# Fitting an antibody to an AlpA family transcriptional regulator

How does an antibody grip a surface that mixes charge, hydrogen bonding and nonpolar patches? This site on an AlpA family transcriptional regulator from Nitrosospira multiformis sets lysines and arginines among small polar residues, prolines and a tyrosine. Polar groups that give up water need new partners, and nonpolar ones need a matching shape.

Target sequence: MDRLVTSGRTTMTVKRKSVKRNLDRKPKVREAMGWGNSTLYDRIGNGLFVPPVKIGPRASAWPSDEIALLQEAYIAEKSQEEIRALVTQLVAARKEAL

Starting antibody Fv: VH: DVQLQESGPSLVKPSQTLSLTCSVTGDSLDWYEWSWIRKFPGNRLEYMGYVDLDGYSYYNPSLKSRISITRDTSKNQYYLDLNSVTTEDTATYYCANLARGYWGQGTLVTVSA VL: DIVLTQSPATLSVTPGNSVSLSCRASQSVSTELHWYQQKSHESPRLLIKFATTLMSGIPSRFSGSGSGTDFTLSINSVETEDFGMYFCQQLKETPYTFGGGTKLEIK

In silico complex, binder last:
């Protein structure tokens, strides 16, 4: 747990109290979603799951908080349009981290 | 818009290395697994292996370490090398992205003295 | 390796009639199964992905069903353009094996 940094108004900013994020590799992502390789890649290609981030020249991973949000969306039986919108929002939020 | 195209020799002598290139346009190698499959005379399809989004490869054990699949992301190409070929390696070779259903047109490679 | 057994090996049909092609897996592949059509001198054409999902551009007379170990490709009112080879492929685990194929031919 951490002190509030609600950024930009009172006291700035320094850092955050936040949901902890891991960077999960493909086997863990597949296990979390119950998907084979081909299903994972199909979902990414159709905008129904987020693409990985490159964490090295030969290493890709997925943010664990994004996996959890998408998992909840699938459990809730959200429509494909709703899932695509969530994916778009999650990917856009990656850029806002800096 | 995605296209895969195989290139390489159509005739290879026994004991040599069969080397093929798959050129990919319209998509990036960085996001998927990229496969090689071959079809023998008589319509039997064999899955050969893939190179994954991070450049690691899987090889079908049936090929007994004769196979190498590699890539060059700067050229958006991936490659098949099959060592020590015999006439039993005569087949049509395909590159493919199986999850997206993209296949090259195939290239017939004949292994003959 | 997961073995896929396709039956029948050859299926003769008069255009206009309907057919079903079988693919059986030696162990469960869940829904990780694709169906392909391949005509002479062409590459495989993906018809159905993940057992039941019809690919864009494939006529609606094609459909897929099944899960686990037993899968069916159905073609309602076969047309002359449908003759050729049909293959199933499992994508559950490597090596991603293919069935031996069913030849659909004119009666």
């Amino acid at each position: 747990m951490d002190r509030l940094v609600t950024s930009g108004r009172t006291t700035m900013t320094v850092k955050r109290k936040s949901v902890k994020r891991n960077l999960d590799r493909k086997p863990k992502v597949r296990e979390a979603m119950g998907w084979g390789n081909s299903t994972l890649y199909d979902r990414i290609g159709n905008g129904l799951f987020v693409p990985p981030v490159k964490i090295g020249p030969r290493a890709s991973a997925w943010p664990s908080d994004e996996i959890a949000l998408l998992q909840e969306a699938y459990i809730a039986e959200k429509s494909q349009e709703e899932i695509r919108a969530l994916v778009t929002q999650l990917v856009a939020a990656r850029k806002e981290a800096l | 818009d995605v296209q895969l195209q195989e290139s390489g020799p159509s005739l290879v002598k026994p004991s040599q290395t069969l080397s093929l290139t798959c050129s990919v346009t319209g998509d990036s190698l960085d996001w998927y697994e990229w496969s090689w499959i071959r079809k023998f005379p008589g319509n039997r399809l064999e899955y050969m292996g893939y190179v994954d989004l991070d450049g690691y490869s899987y090889y079908n054990p049936s090929l007994k370490s004769r196979i190498s699949i590699t890539r060059d992301t700067s050229k958006n190409q991936y490659y098949l090398d099959l060592n020590s070929v015999t006439t039993e390696d005569t087949a049509t070779y395909y590159c493919a992205n199986l999850a997206r259903g993209y296949w090259g047109q195939g290239t017939l490679v004949t292994v003959s003295a | 390796d997961i073995v896929l057994t396709q039956s029948p090996a050859t299926l003769s049909v008069t255009p206009g009639n309907s057919v079903s092609l079988s693919c059986r897996a030696s162990q469960s592949v869940s829904t990780e199964l694709h169906w392909y059509q391949q005509k002479s001198h062409e590459s495989p054409r993906l018809l159905i992905k993940f057992a039941t999902t019809l690919m864009s551009g494939i006529p609606s007379r094609f459909s897929g069903s099944g899960s686990g170990t037993d899968f069916t490709l159905s073609i309602n009112s076969v047309e002359t353009e449908d003759f050729g080879m049909y293959f199933c492929q499992q994508l559950k685990e490597t090596p991603y094996t293919f069935g031996g194929g069913t030849k659909l031919e004119i009666k």

Every structure and every verdict on binding here comes from computation, with nothing measured. Antibody residues carry HC (heavy chain) or LC (light chain) and are numbered sequentially along each chain; unprefixed residues are the target's. Each candidate is built from and compared with the running best, initially the starting antibody.

## 1. What does HC Y56K + LC F50K do?

Predicted binding is greatly reduced. HC Y56 in CDR-H2 lies against target R58, which the lysine only grazes. LC F50 in CDR-L2 covers target S38, T39 and D42, while its replacement offers just a hydrogen bond to T39. Losing either ring could explain the result, as could placing a positive charge near R58.

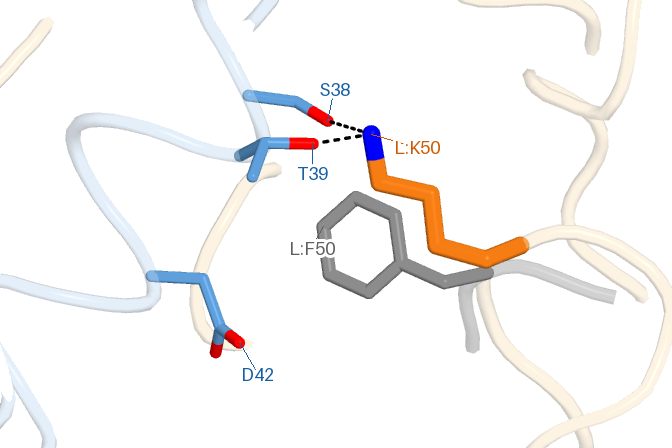
LC F50K beside target S38, T39 and D42, with the old side chain gray, the new one orange and target residues blue. Each close-up shows one of several predicted models, with close polar atoms joined by dashes; only those that persist from model to model count as bonds in the text.

## 2. How does HC Y56T + LC F50Y fare?

It scores far below the starting antibody. LC Y50 keeps the ring's packing and adds hydrogen bonds to target S38, but HC T56 hardly reaches R58. Nearby, HC L53 and HC D54 lose their polar links to target K54. A disturbed CDR-H2 is a plausible cause, though the two mutations cannot be separated.

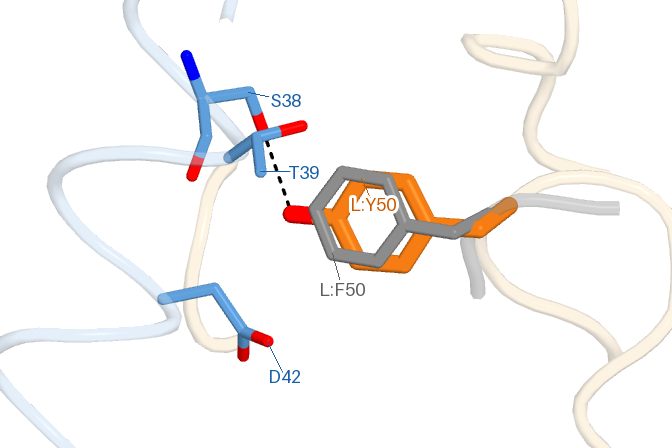
LC F50Y with target S38, T39 and D42.

## 3. What happens with HC G55W?

The modelled interaction gets much weaker. The backbone of HC G55 hydrogen-bonds to target R58. Tryptophan packs against R58 instead, and neighbouring HC L53 loses its contacts with K54 and S60. Glycine allows backbone angles that other residues resist, which this loop may need.

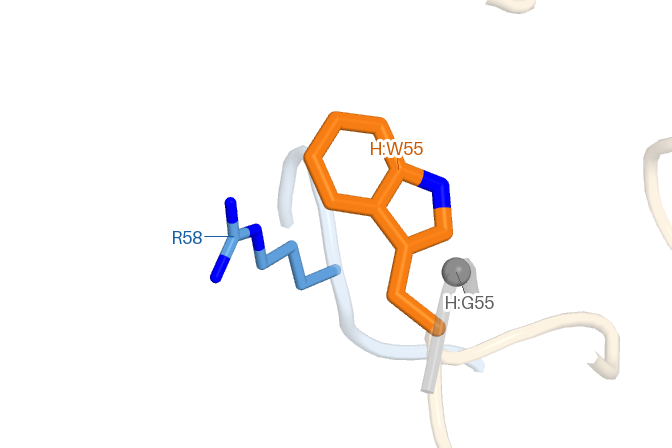
HC G55W with target R58.

## 4. Where does HC D30T lead?

Predicted binding is improved, and this candidate becomes the running best. HC D30 in CDR-H1 rests against target K54 without a salt bridge. Threonine keeps that packing and adds a backbone hydrogen bond, while HC W31, HC Y32 and HC E33 gain contacts with target P52, I44 and Y41, respectively. The neutral residue seems to seat the loop better, even beside a lysine.

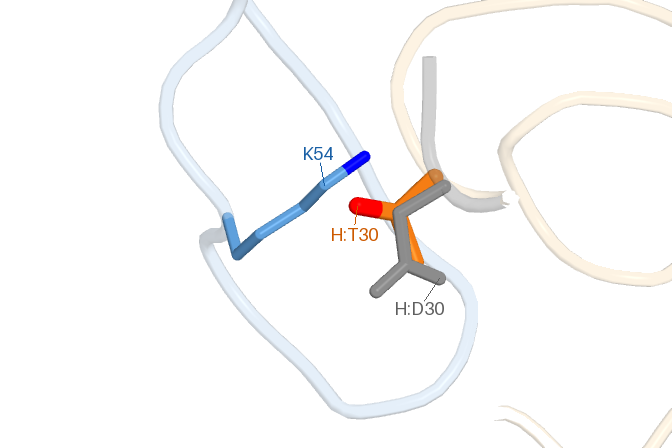
HC D30T with target K54.

## 5. What comes of HC E33F + LC L91G?

This candidate is a far poorer predicted binder. HC E33 forms a salt bridge with target K26 and hydrogen bonds with N37 and Y41; phenylalanine can only pack against the latter two. In CDR-L3, glycine gives up the hold of LC L91 on target S38. Other polar contacts appear, but apparently do not make up for these losses.

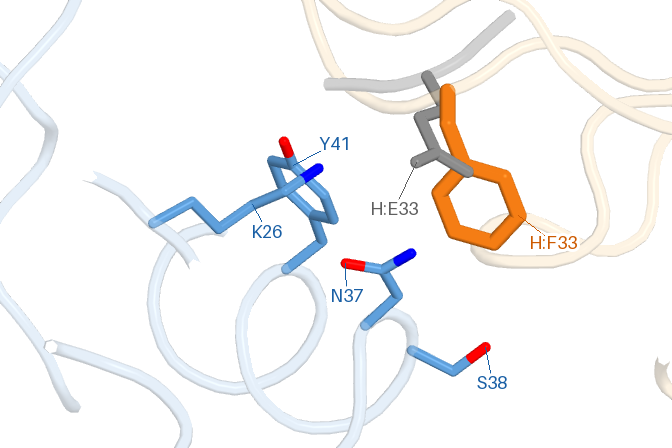
HC E33F with target K26, N37, S38 and Y41.

## 6. How does HC Y56D + LC F50Y compare?

It is predicted to bind more weakly than the running best. HC D56 trades packing on target R58 for a salt bridge, and LC Y50 again hydrogen-bonds to S38. Meanwhile, CDR-H1 loses contacts with target K54, I44 and Y41. New polar bonds carry a cost in shed water and may not repay what is lost.

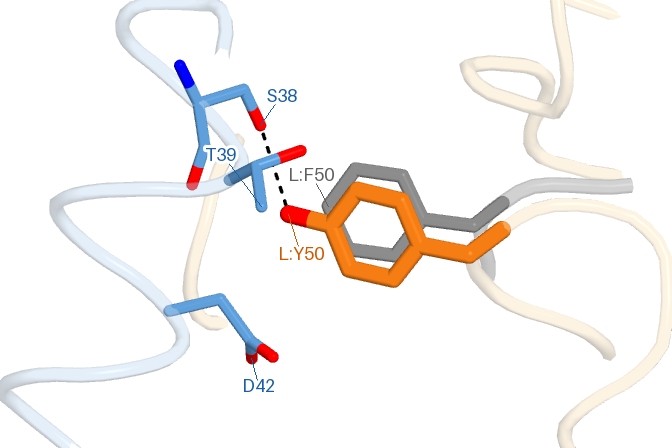
LC F50Y beside target S38, T39 and D42.

## 7. What is the effect of HC L53M + LC E32R?

Predicted binding drops sharply. Methionine extends the contact of HC L53 with target S60 to include P52 and W62. In CDR-L1, however, LC E32 loses its hydrogen bond to target T39, and arginine merely brushes the surface. The charge reversal may be responsible, but neither mutation is tested alone.

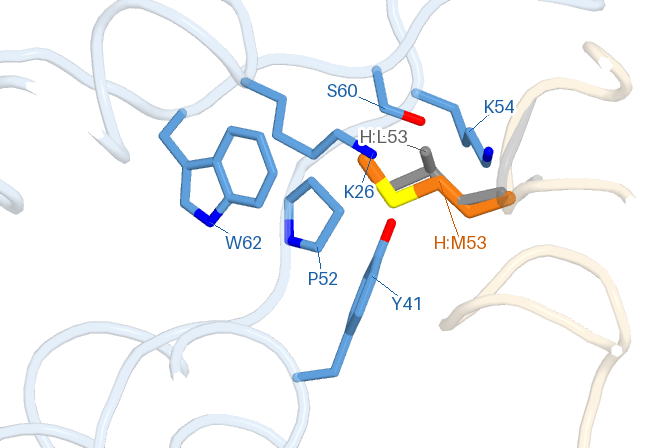
HC L53M among target residues including P52, K54, S60 and W62.

## 8. What follows from HC L53T + HC D54N?

The pair scores far below the running best. No reliable pose emerges, so the new contacts are unknown. In the running best, HC L53 sits against target S60, while HC D54 forms a salt bridge with R25 and hydrogen-bonds to S60. Shortening one and neutralizing the other may remove an anchor.

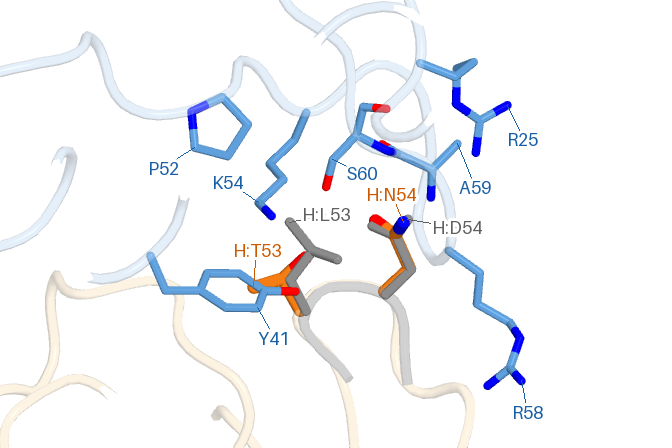
HC L53T + HC D54N laid onto the earlier design's pose, near target R25, K54, R58, A59 and S60.

## 9. How does HC L53F turn out?

The modelled interaction becomes far weaker. Phenylalanine packs against target K54 in place of S60, and HC T30 loses both its packing and its hydrogen bond to K54. The rigid ring probably fits poorly here and displaces its neighbour.

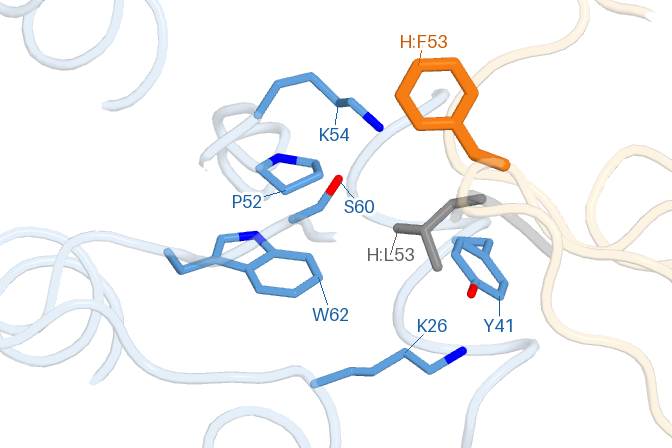
HC L53F among target residues including P52, K54, S60 and W62.

## 10. What does LC F50L change?

Predicted binding is reduced. Of the contacts that phenylalanine makes with target S38, T39 and D42, leucine retains only the last, and several CDR-H1 contacts also fade. Both residues are hydrophobic, so the ring's broad, flat shape probably matters.

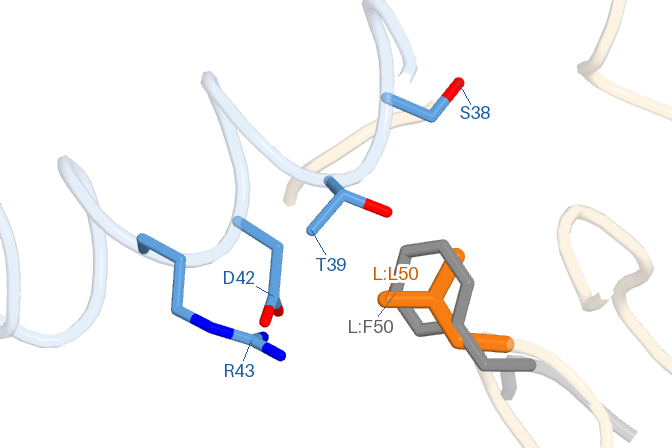
LC F50L with target S38, T39, D42 and R43.

## 11. What results from LC L91V?

Predicted binding is essentially unchanged, and the running best stays. Valine still packs against target S38 and adds a backbone hydrogen bond to it, while the heavy chain loses contacts with I44 and G45. Gains and losses may simply cancel.

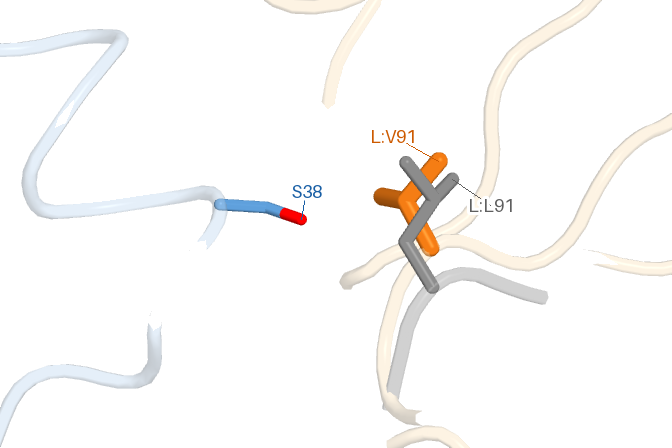
LC L91V with target S38.

## 12. How does HC W31I perform?

It is a better predicted binder and takes over as the running best. Tryptophan lies against target P51 and P52, whereas isoleucine only skims I44 and P51. HC E33 also loses its hydrogen bond to Y41. These contacts do not explain the gain.

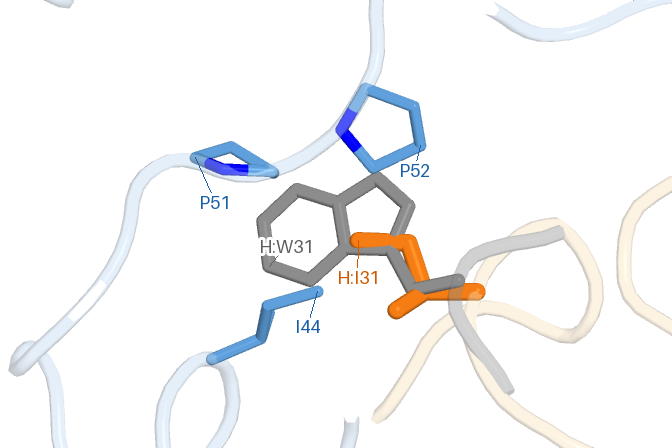
HC W31I with target I44, P51 and P52.

## 13. What happens with HC L53P + LC Y96P?

This candidate scores below the running best. HC P53 keeps a backbone hydrogen bond to target K54 but leaves S60, and HC T30 again lets go of K54. In CDR-L3, the light touch of LC Y96 on target N37 disappears. Proline restricts the backbone, so either loop may be distorted.

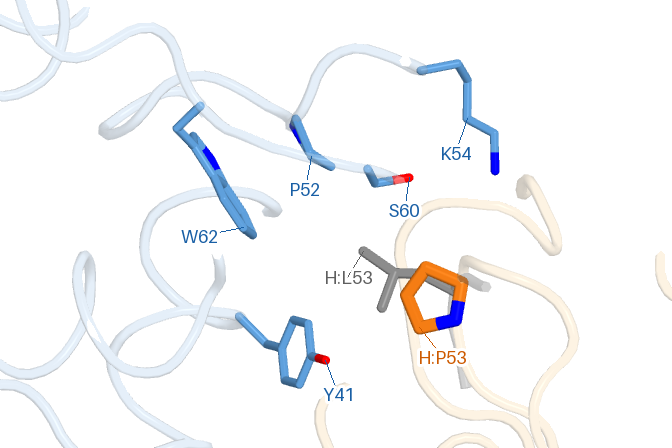
HC L53P among target residues including P52, K54, S60 and W62.

## 14. Where does HC E33D + LC L91V lead?

The candidate is predicted to bind more tightly, and both mutations enter the running best. The shorter HC D33 gives up the salt bridge to target K26 but hydrogen-bonds to Y41 as well as N37. HC D54 regains its salt bridge with R25, and LC V91 holds S38 much as leucine does. Since LC L91V alone makes little difference on an earlier background, aspartate is the likelier contributor, though it is never isolated.

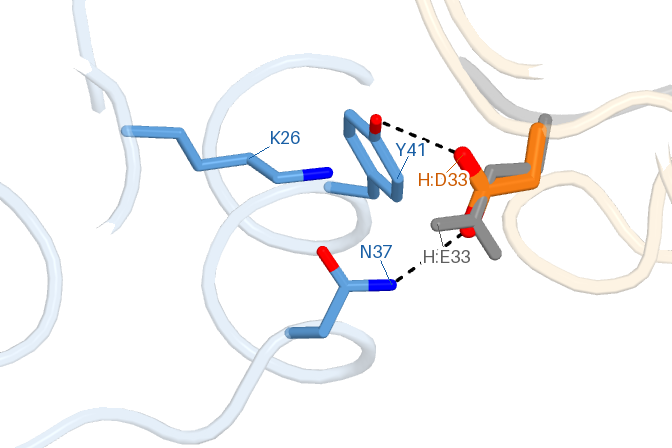
HC E33D with target K26, N37 and Y41.

## 15. What does HC R100Y do?

The modelled interaction gets weaker, so the running best stands. HC R100 in CDR-H3 lies against target G45, which tyrosine scarcely meets. A flexible arginine may follow this part of the helix more closely than a stiff ring can.

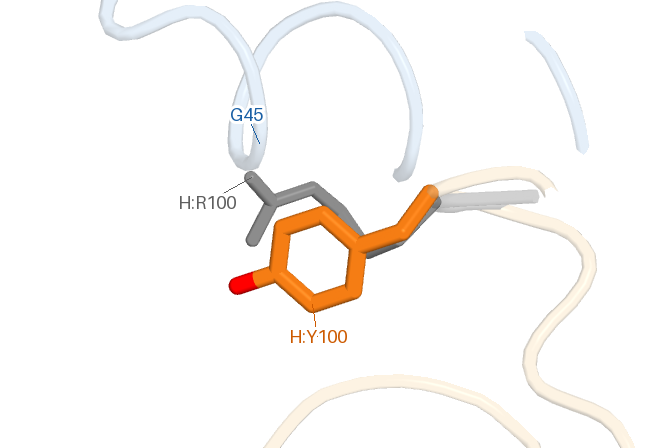
HC R100Y with target G45.

## What does this target want?

The overall best is candidate 14, which carries HC D30T + HC W31I + HC E33D + LC L91V. It scores far above the starting antibody, and its interface is predicted with confidence.

Final sequence: VH: DVQLQESGPSLVKPSQTLSLTCSVTGDSLTIYDWSWIRKFPGNRLEYMGYVDLDGYSYYNPSLKSRISITRDTSKNQYYLDLNSVTTEDTATYYCANLARGYWGQGTLVTVSA VL: DIVLTQSPATLSVTPGNSVSLSCRASQSVSTELHWYQQKSHESPRLLIKFATTLMSGIPSRFSGSGSGTDFTLSINSVETEDFGMYFCQQVKETPYTFGGGTKLEIK

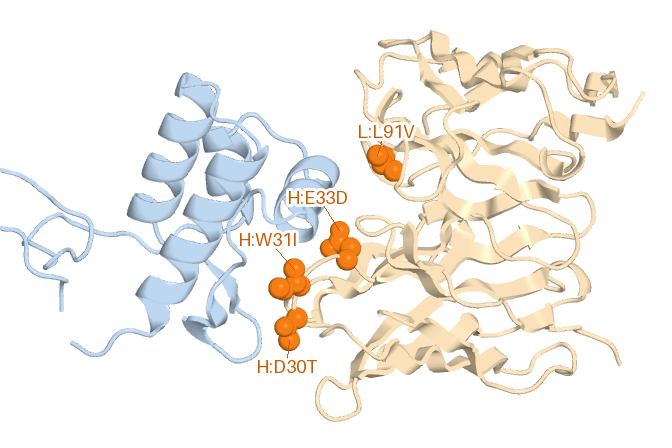
The whole final complex, with the target pale blue, the binder pale orange and side chains that differ from the start as orange spheres.

Along the target's helix, the predictions favor a short acid at HC 33 for N37 and Y41, with HC Y32 packed against Y41 and HC R100 against G45. They also favor a phenylalanine ring at LC 50 across S38, T39 and D42, beside the salt bridge from framework residue LC K49 to D42. Valine or leucine at LC 91 covers S38.

Around target R25, R58 and S60, the predictions favor the original CDR-H2: HC L53 for packing, HC D54 for charge and hydrogen bonds, HC G55 for its backbone and HC Y56 for its ring. Every candidate that alters this stretch scores lower, although most carry a second mutation.

In CDR-H1, they favor threonine at HC 30 and isoleucine at HC 31. The final model places HC I31 against target P52 but shows no steady contact for HC T30, so its benefit may be indirect.

The predictions argue against bulky rings at HC 53 and HC 55, against dropping the ring at LC 50, and against assuming that an extra salt bridge or hydrogen bond makes up for lost fit.